A glutamate keeps company with a cluster of histidines in this target, a tryptophan synthase beta chain-like protein from Gammaproteobacteria, and there the last residue of a 65-residue minibinder comes to rest. Every structure, gain, loss and neutral effect described here is a computational estimate, not a measurement.

Target: MRLIDNMVLEELFVQARSADRKRTHLLLHASHQEKVQRLLIAMVEGSYVEAHFHELPHQWEMFIVLQGEVQVCLHDEAGKVRQEQHFGPAHEAMIVELAPGDIHSVTCISERALLLEVKEGPFDPSFAKAFIQ

Starting binder: QTRRERFRRRLLRYPESVLEEYAREFGGYDAFSASADDIEAAIDALLAAMSDDELDEMMFLMYDL

Here is the predicted structure of the unmutated complex.
């Protein structure tokens, strides 16, 4: 049994505040070869994940906004925002699923946000993110 | 092909803003900025400034979201 308590979470937010990206993550699985991959993501105000997609057919992702609030945008191939949604415990939805080809961006719009992400392994850095154009 | 060569090819398709973010996180920002008019030279400078451990850490940062 492994406990991920509030002390672990507060350390992630300390790391997120000091990072240039204003976010950090903690892998909950043992290796990149795991079939079910899970991670915690701590984001703070100013964190922005640039619009991207995933090239391989198994690279779906789901994340749950456990604390705070994020904005997720879907973009077309020209980069235009086609859909925008806010997620968090205070919203109608806190869970989002993305298909591999979904061109998406993520913004932390609260002081801080905590996310749990689930995705299908294996992870290969050569196929981590792809960008339009 | 080596892992570094595959990774170099991926970085060639990344936006400059994303590459700049990585350069600030891992060091090599000065060398990257000095070569900014030649994106291939900038990427090569970034990768040359990184140890294998730092490269693994940068690849780890690409994991989320």
């Amino acid at each position: 049994m492994r406990l991920i308590d509030n002390m672990v979470l507060e350390e992630l937010f300390v790391q997120a505040r000091s990072a240039d990206r204003k976010r950090t993550h903690l892998l909950l699985h043992a290796s990149h070869q795991e079939k079910v991959q899970r991670l915690l993501i701590a984001m703070v105000e100013g964190s922005y994940v640039e619009a991207h997609f995933h090239e391989l057919p198994h690279q779906w992702e789901m994340f749950i906004v456990l604390q705070g609030e994020v904005q997720v945008c879907l973009h077309d191939e020209a980069g235009k925002v086609r859909q925008e949604q806010h997620f968090g415990p205070a919203h109608e939805a806190m869970i989002v699923e993305l298909a591999p080809g979904d061109i998406h961006s993520v913004t932390c719009i609260s002081e801080r946000a905590l996310l749990l992400e689930v995705k299908e392994g294996p992870f290969d850095p050569s196929f981590a993110k792809a960008f339009i154009q | 092909q080596t892992r570094r060569e595959r990774f170099r090819r991926r970085l060639l398709r990344y936006p400059e803003s994303v590459l700049e973010e990585y350069a600030r996180e891992f060091g090599g920002y000065d060398a990257f900025s000095a070569s900014a008019d030649d994106i291939e030279a900038a990427i090569d400078a970034l990768l040359a400034a990184m140890s294998d451990d730092e490269l693994d850490e940068m690849m780890f940062l690409m994991y989320d979201l």

Each mutant is made from the template, the best design so far, and compared with it.

## Mutant 1: Y14N + L65Q

Binder loop residue Y14 touches target F131 and hydrogen-bonds to the K129 backbone, while the terminal L65 sits among hydrophobic target residues, including I41, V49 and F63. Is Y14N + L65Q predicted to improve on the template? No, it is a large step backward.

No reliable pose emerges. Both replacements put polar amides beside nonpolar surfaces, which may be costly, but their effects cannot be separated.

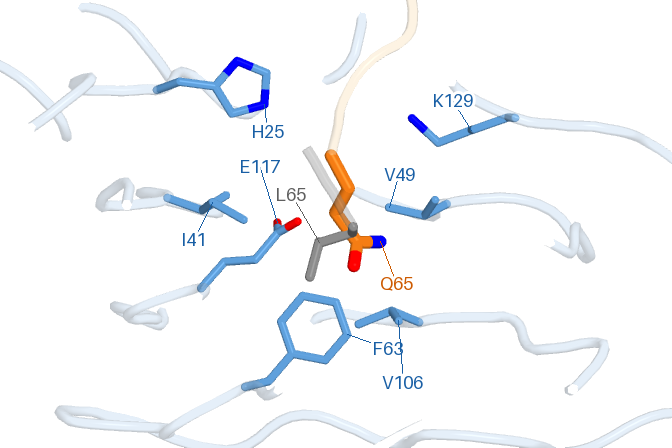
L65Q near target I41, V49 and F63, with the old side chain gray, the new one orange and target residues blue. Each close-up shows one of several predicted models, with close polar atoms joined by dashes; only those that persist from model to model count as bonds in the text.

## Mutant 2: E21Q + Y63F

In helix 2, binder E21 leans on target R21; in helix 5, Y63 lies against target L27, L39 and F123 and hydrogen-bonds to H29 and Q37. Should E21Q + Y63F count as a gain in binding? No, the predicted effect is neutral.

Glutamine still touches R21. Phenylalanine loses the side-chain hydrogen bonds but keeps most of the packing, suggesting that the hydroxyl is dispensable.

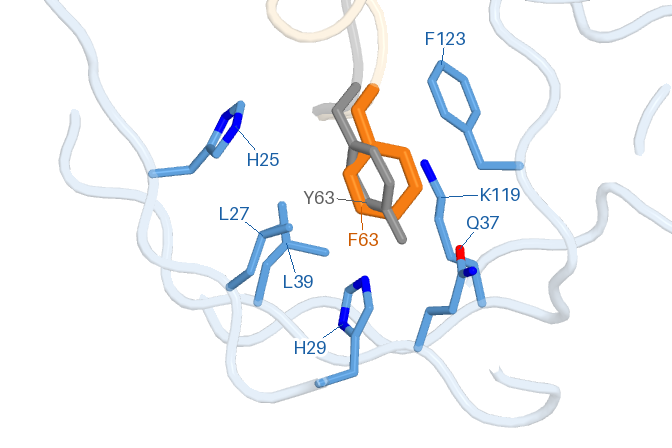
Y63F among target L27, H29, Q37 and F123.

## Mutant 3: R10Y + E25K

Binder R10, in helix 1, forms a salt bridge with target E55 and bonds to the backbone of S126 and K129. Binder E25, in helix 2, sits near the like-charged target D20. Does R10Y + E25K make a weaker binder? Yes, it is predicted to be weaker.

The pose is uncertain. Tyrosine may fit the target loop poorly, or lysine may be unwelcome near target R21.

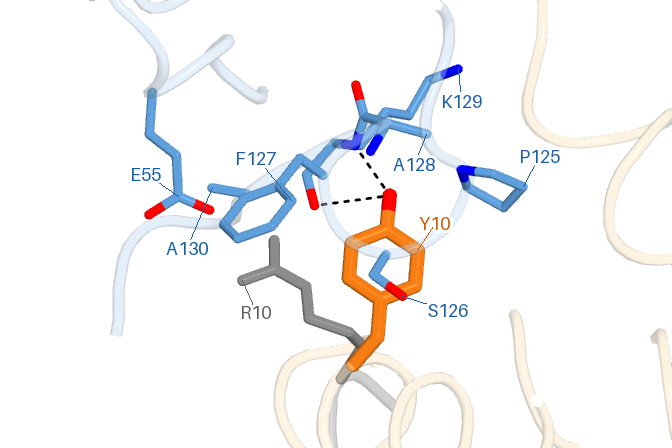
R10Y beside target E55, S126 and K129.

## Mutant 4: R10Y + D64T

Binder R10 again gives up the charge that pairs with target E55, this time alongside tail residue D64, which forms salt bridges with target R21, R23 and K129. Does R10Y + D64T represent an improvement? No, the prediction is a regression.

The binder cannot be placed with confidence. Threonine cannot balance those positive charges, though R10Y could also be responsible.

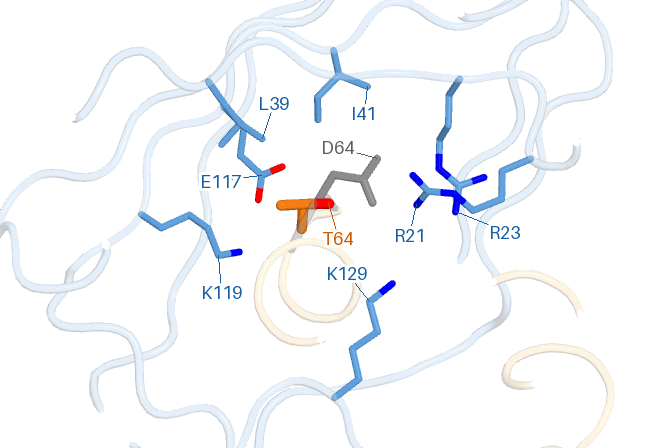
D64T near target R21, R23 and K129.

## Mutant 5: P15M + D64Y

Binder loop residue P15 rests on target E50 and F131, while D64 faces the target's basic cluster. Does P15M + D64Y hurt binding? Yes, predicted binding suffers badly.

There is no dependable pose to inspect. A bulky, uncharged ring probably suits the cluster poorly, and losing proline may loosen the binder's loop.

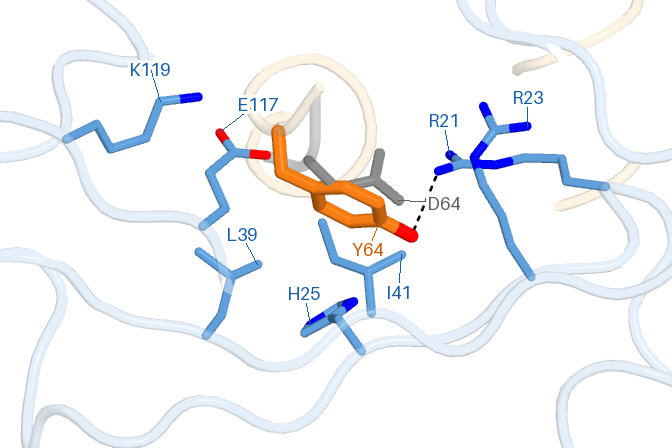
D64Y near target R21, R23 and H25.

## Mutant 6: E21A + L65M

Binder E21 touches target R21, and L65 occupies the hydrophobic pocket. Is E21A + L65M predicted to beat the template? No, they are roughly equal.

Alanine only grazes target D20. Methionine keeps most pocket contacts and adds a backbone hydrogen bond to target H54, so this flexible, nonpolar residue seems a fair substitute.

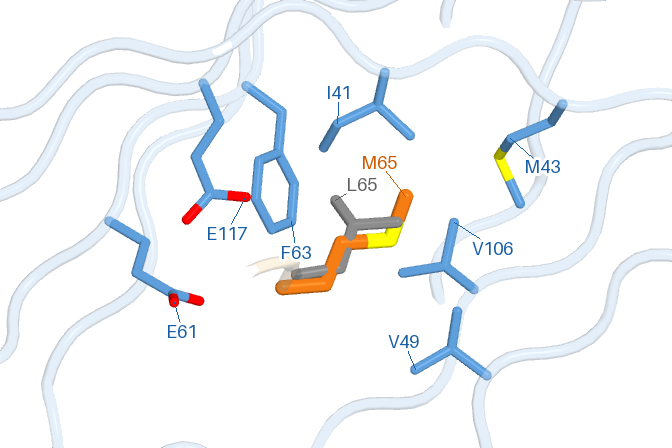
L65M among target I41, M43, V49 and F63.

## Mutant 7: F60A

Binder F60, in helix 5, covers target H25 and L27, and its backbone bonds to H25. Should F60A be considered a gain? No, modelled binding stays about level.

Alanine merely brushes H25, which suggests that the ring contributes little overall.

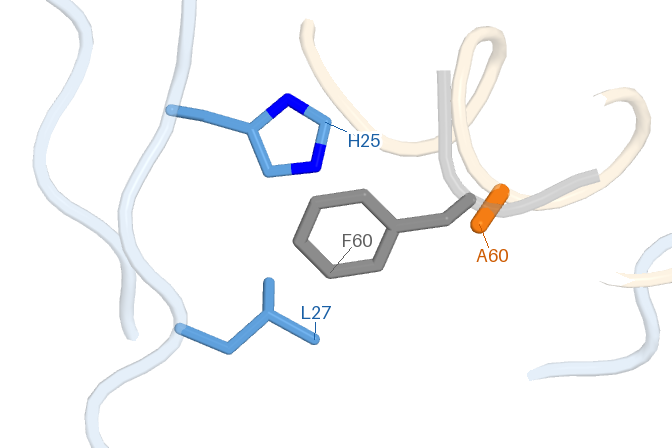
F60A beside target H25 and L27.

## Mutant 8: L65V

Binder L65 reaches target I41, M43 and L115, among other pocket residues. Does L65V weaken the binder? No, predicted binding is about the same.

Valine loses those contacts but still touches target V49, F63 and V106. Its backbone bonds to target H52, H104 and E117 persist and may matter more than filling the pocket.

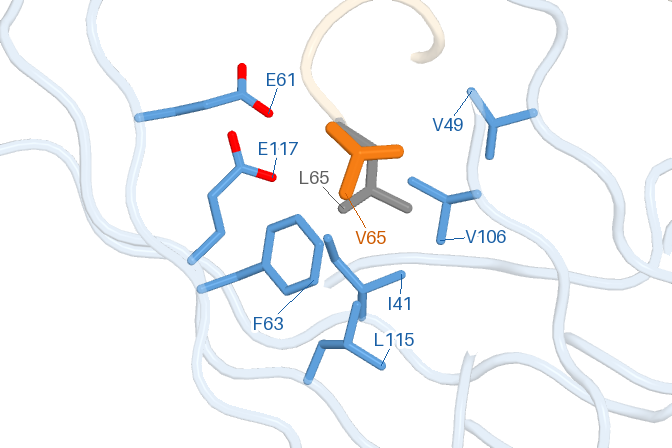
L65V among target V49, F63, V106 and E117.

## Mutant 9: F60L

The ring of binder F60, lying on target H25 and L27, now gives way to leucine. Does F60L improve binding? No, it is computed to be neither better nor worse.

The backbone bond to H25 survives without the packing. As with alanine, an aromatic side chain appears unnecessary.

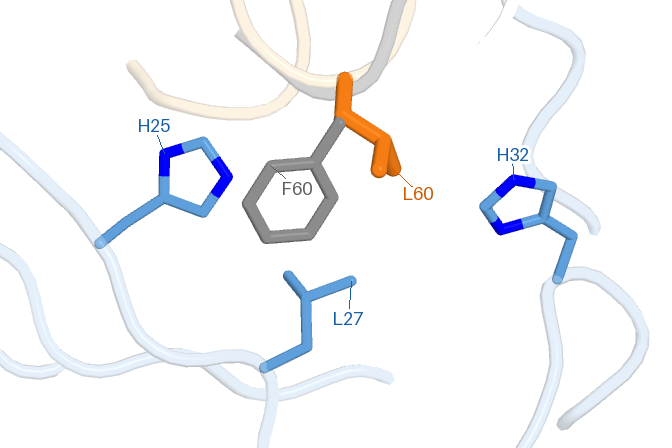
F60L near target H25, L27 and H32.

## Mutant 10: R3E + F60S + D64E

Binder R3, in helix 1, has no steady partner, F60 covers target H25 and L27, and binder D64 pairs with the basic cluster. Does R3E + F60S + D64E hurt binding? No, it is predicted to help, and this mutant becomes the template.

Binder S60 and E64 both hydrogen-bond to target H25, and E64 keeps the salt bridges to target R21 and R23. Binder E3 hardly reaches target P125, but binder R6 gains a salt bridge to target D124, and binder E25 one to R21. The richer polar network may explain the gain, though no replacement can claim it alone.

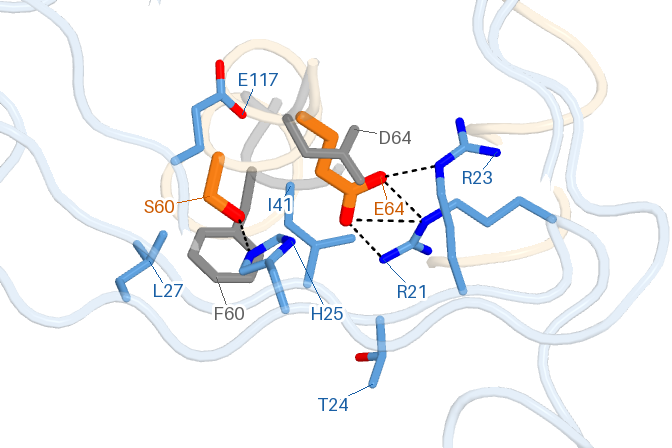
D64E and F60S beside target R21, R23 and H25.

## Mutant 11: L61M

Binder L61, in helix 5, rests against target R21. Is L61M predicted to be an improvement? Yes, and it is carried forward.

Methionine also rests on R21. Binder D56 gains a hydrogen bond to target H32, while binder S60 loses its bond to target H25. These contacts do not clearly explain the gain.

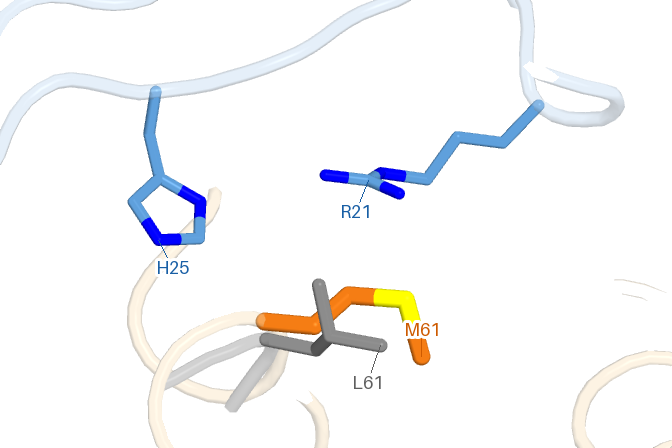
L61M beside target R21 and H25.

## Mutant 12: Y14F + L65G

Binder Y14 touches target K129 and F131 and bonds to the K129 backbone; binder L65 fills the pocket. Should Y14F + L65G count as a gain? Yes, predicted binding rises, and both replacements join the template.

Phenylalanine stays on F131. Glycine gives up the pocket packing but retains the backbone bonds to target H52, H104 and E117, perhaps with less strain. Either replacement could drive the gain; unlike Y14N + L65Q, this pair keeps a ring and introduces no polar side chain.

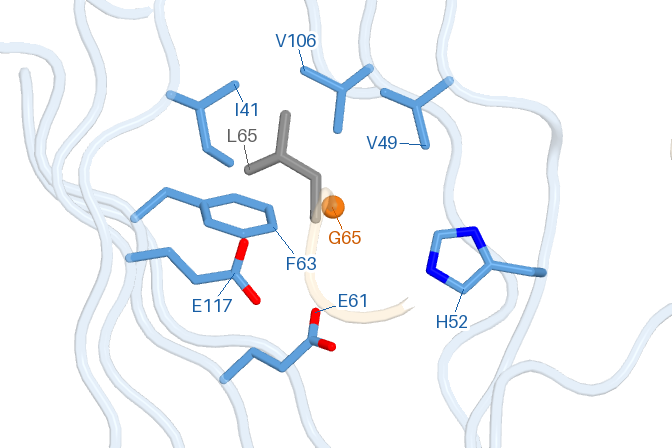
L65G near target V49, H52, F63 and E117.

## Mutant 13: R10S + M50Q

Binder R10 pairs with target E55 and bonds to the S126 backbone, while binder loop residue M50 has no lasting target contact. Does R10S + M50Q make a weaker binder? No, it is predicted to be stronger and becomes the template.

Serine hydrogen-bonds to the backbone of target P125 and S126, and binder R13 now bonds to S126 too. A small polar residue may fit this loop better than arginine or tyrosine, although M50Q could contribute.

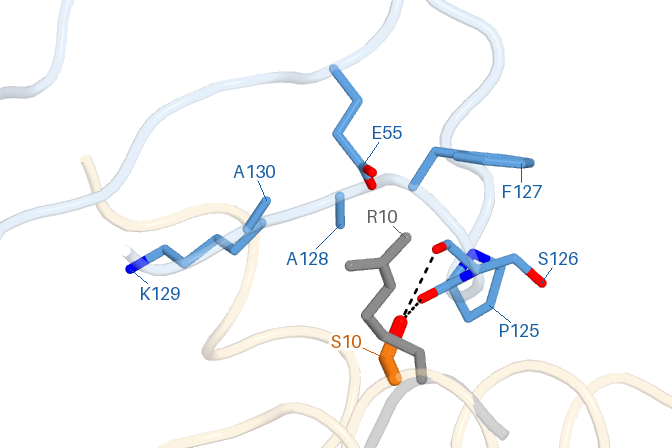
R10S beside target E55, P125 and S126.

## Mutant 14: E25D + E40A + I43V

Binder E25 lies along target A19, D20 and R21, whereas E40 and I43, in helix 4, make no steady target contact. Does E25D + E40A + I43V represent an improvement? No, predicted binding is neither better nor worse.

Aspartate keeps the hydrogen bonds to that loop's backbone and the salt bridge to R21, so the shorter acid seems sufficient.

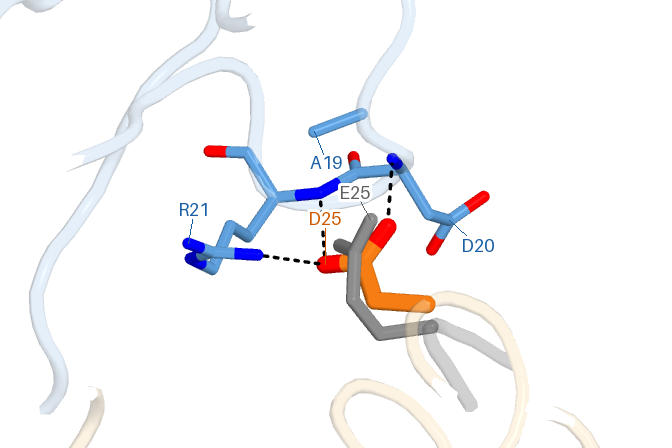
E25D beside target A19, D20 and R21.

## Mutant 15: L12V + E25D

Binder L12, in helix 1, has no regular target partner, and E25 holds the loop around target R21. Does L12V + E25D hurt binding? No, modelled binding is essentially unchanged, and the template stays.

Aspartate again preserves the salt bridge and hydrogen bonds, suggesting that either acid serves.

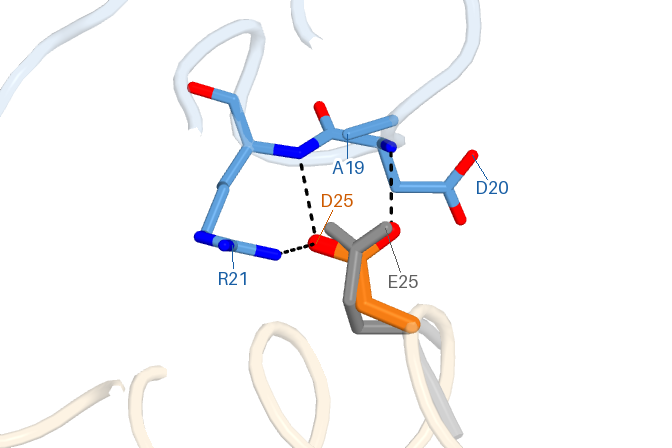
E25D against target A19, D20 and R21.

## Mutant 16: D56N + M62F + E64I

In helix 5, binder D56 bonds to target H32 and M62 touches target F123, P125 and A128; binder E64 pairs with target R21 and R23. Is D56N + M62F + E64I predicted to improve on the template? No, it falls far behind.

Asparagine only skims H32, phenylalanine trades P125 for target K129, and isoleucine forms no salt bridges. The lost charge is a likely cause, consistent with the D64T and D64Y mutants, though none isolates it.

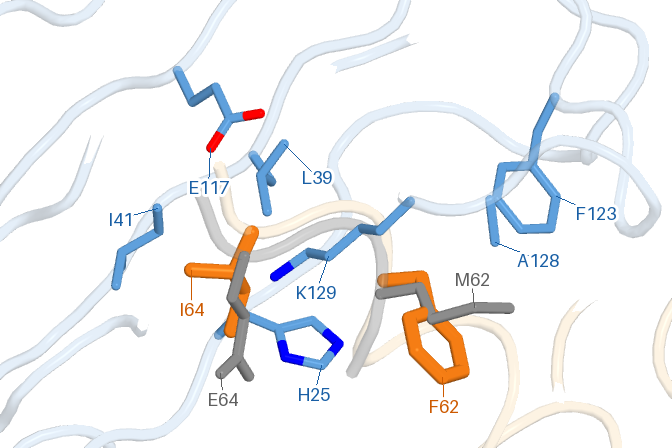
E64I and M62F near target H25, I41, F123 and K129.

## What this target wants

The best design is mutant 13, which carries R3E + R10S + Y14F + M50Q + F60S + L61M + D64E + L65G and is predicted to bind far better than the start.

Final binder: QTERERFRRSLLRFPESVLEEYAREFGGYDAFSASADDIEAAIDALLAAQSDDELDEMMSMMYEG

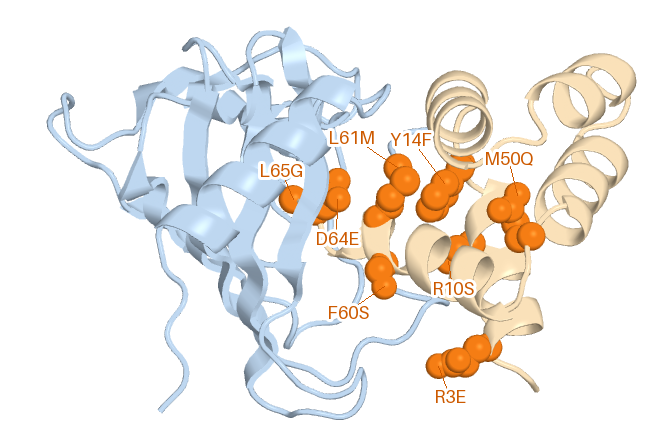
The final complex, with the target pale blue, the binder pale orange and side chains that differ from the start as orange spheres.

The predictions favor an interface built around the binder's tail: an aromatic ring at 63, an acid at 64 facing target R21 and R23, and a backbone at 65 that bonds to target H52, H104 and E117. Glycine suffices there, and nonpolar side chains are tolerated. Methionine is preferred to leucine at 61, while 60 needs no bulk.

Farther out, they favor serine at binder position 10 against the target's S126 loop, a ring at 14 on target F131, and either acid at 25 near target R21. They argue against removing the charge at 64, and against tyrosine at 10, asparagine at 14 or glutamine at 65, though each of these is tested only alongside other replacements.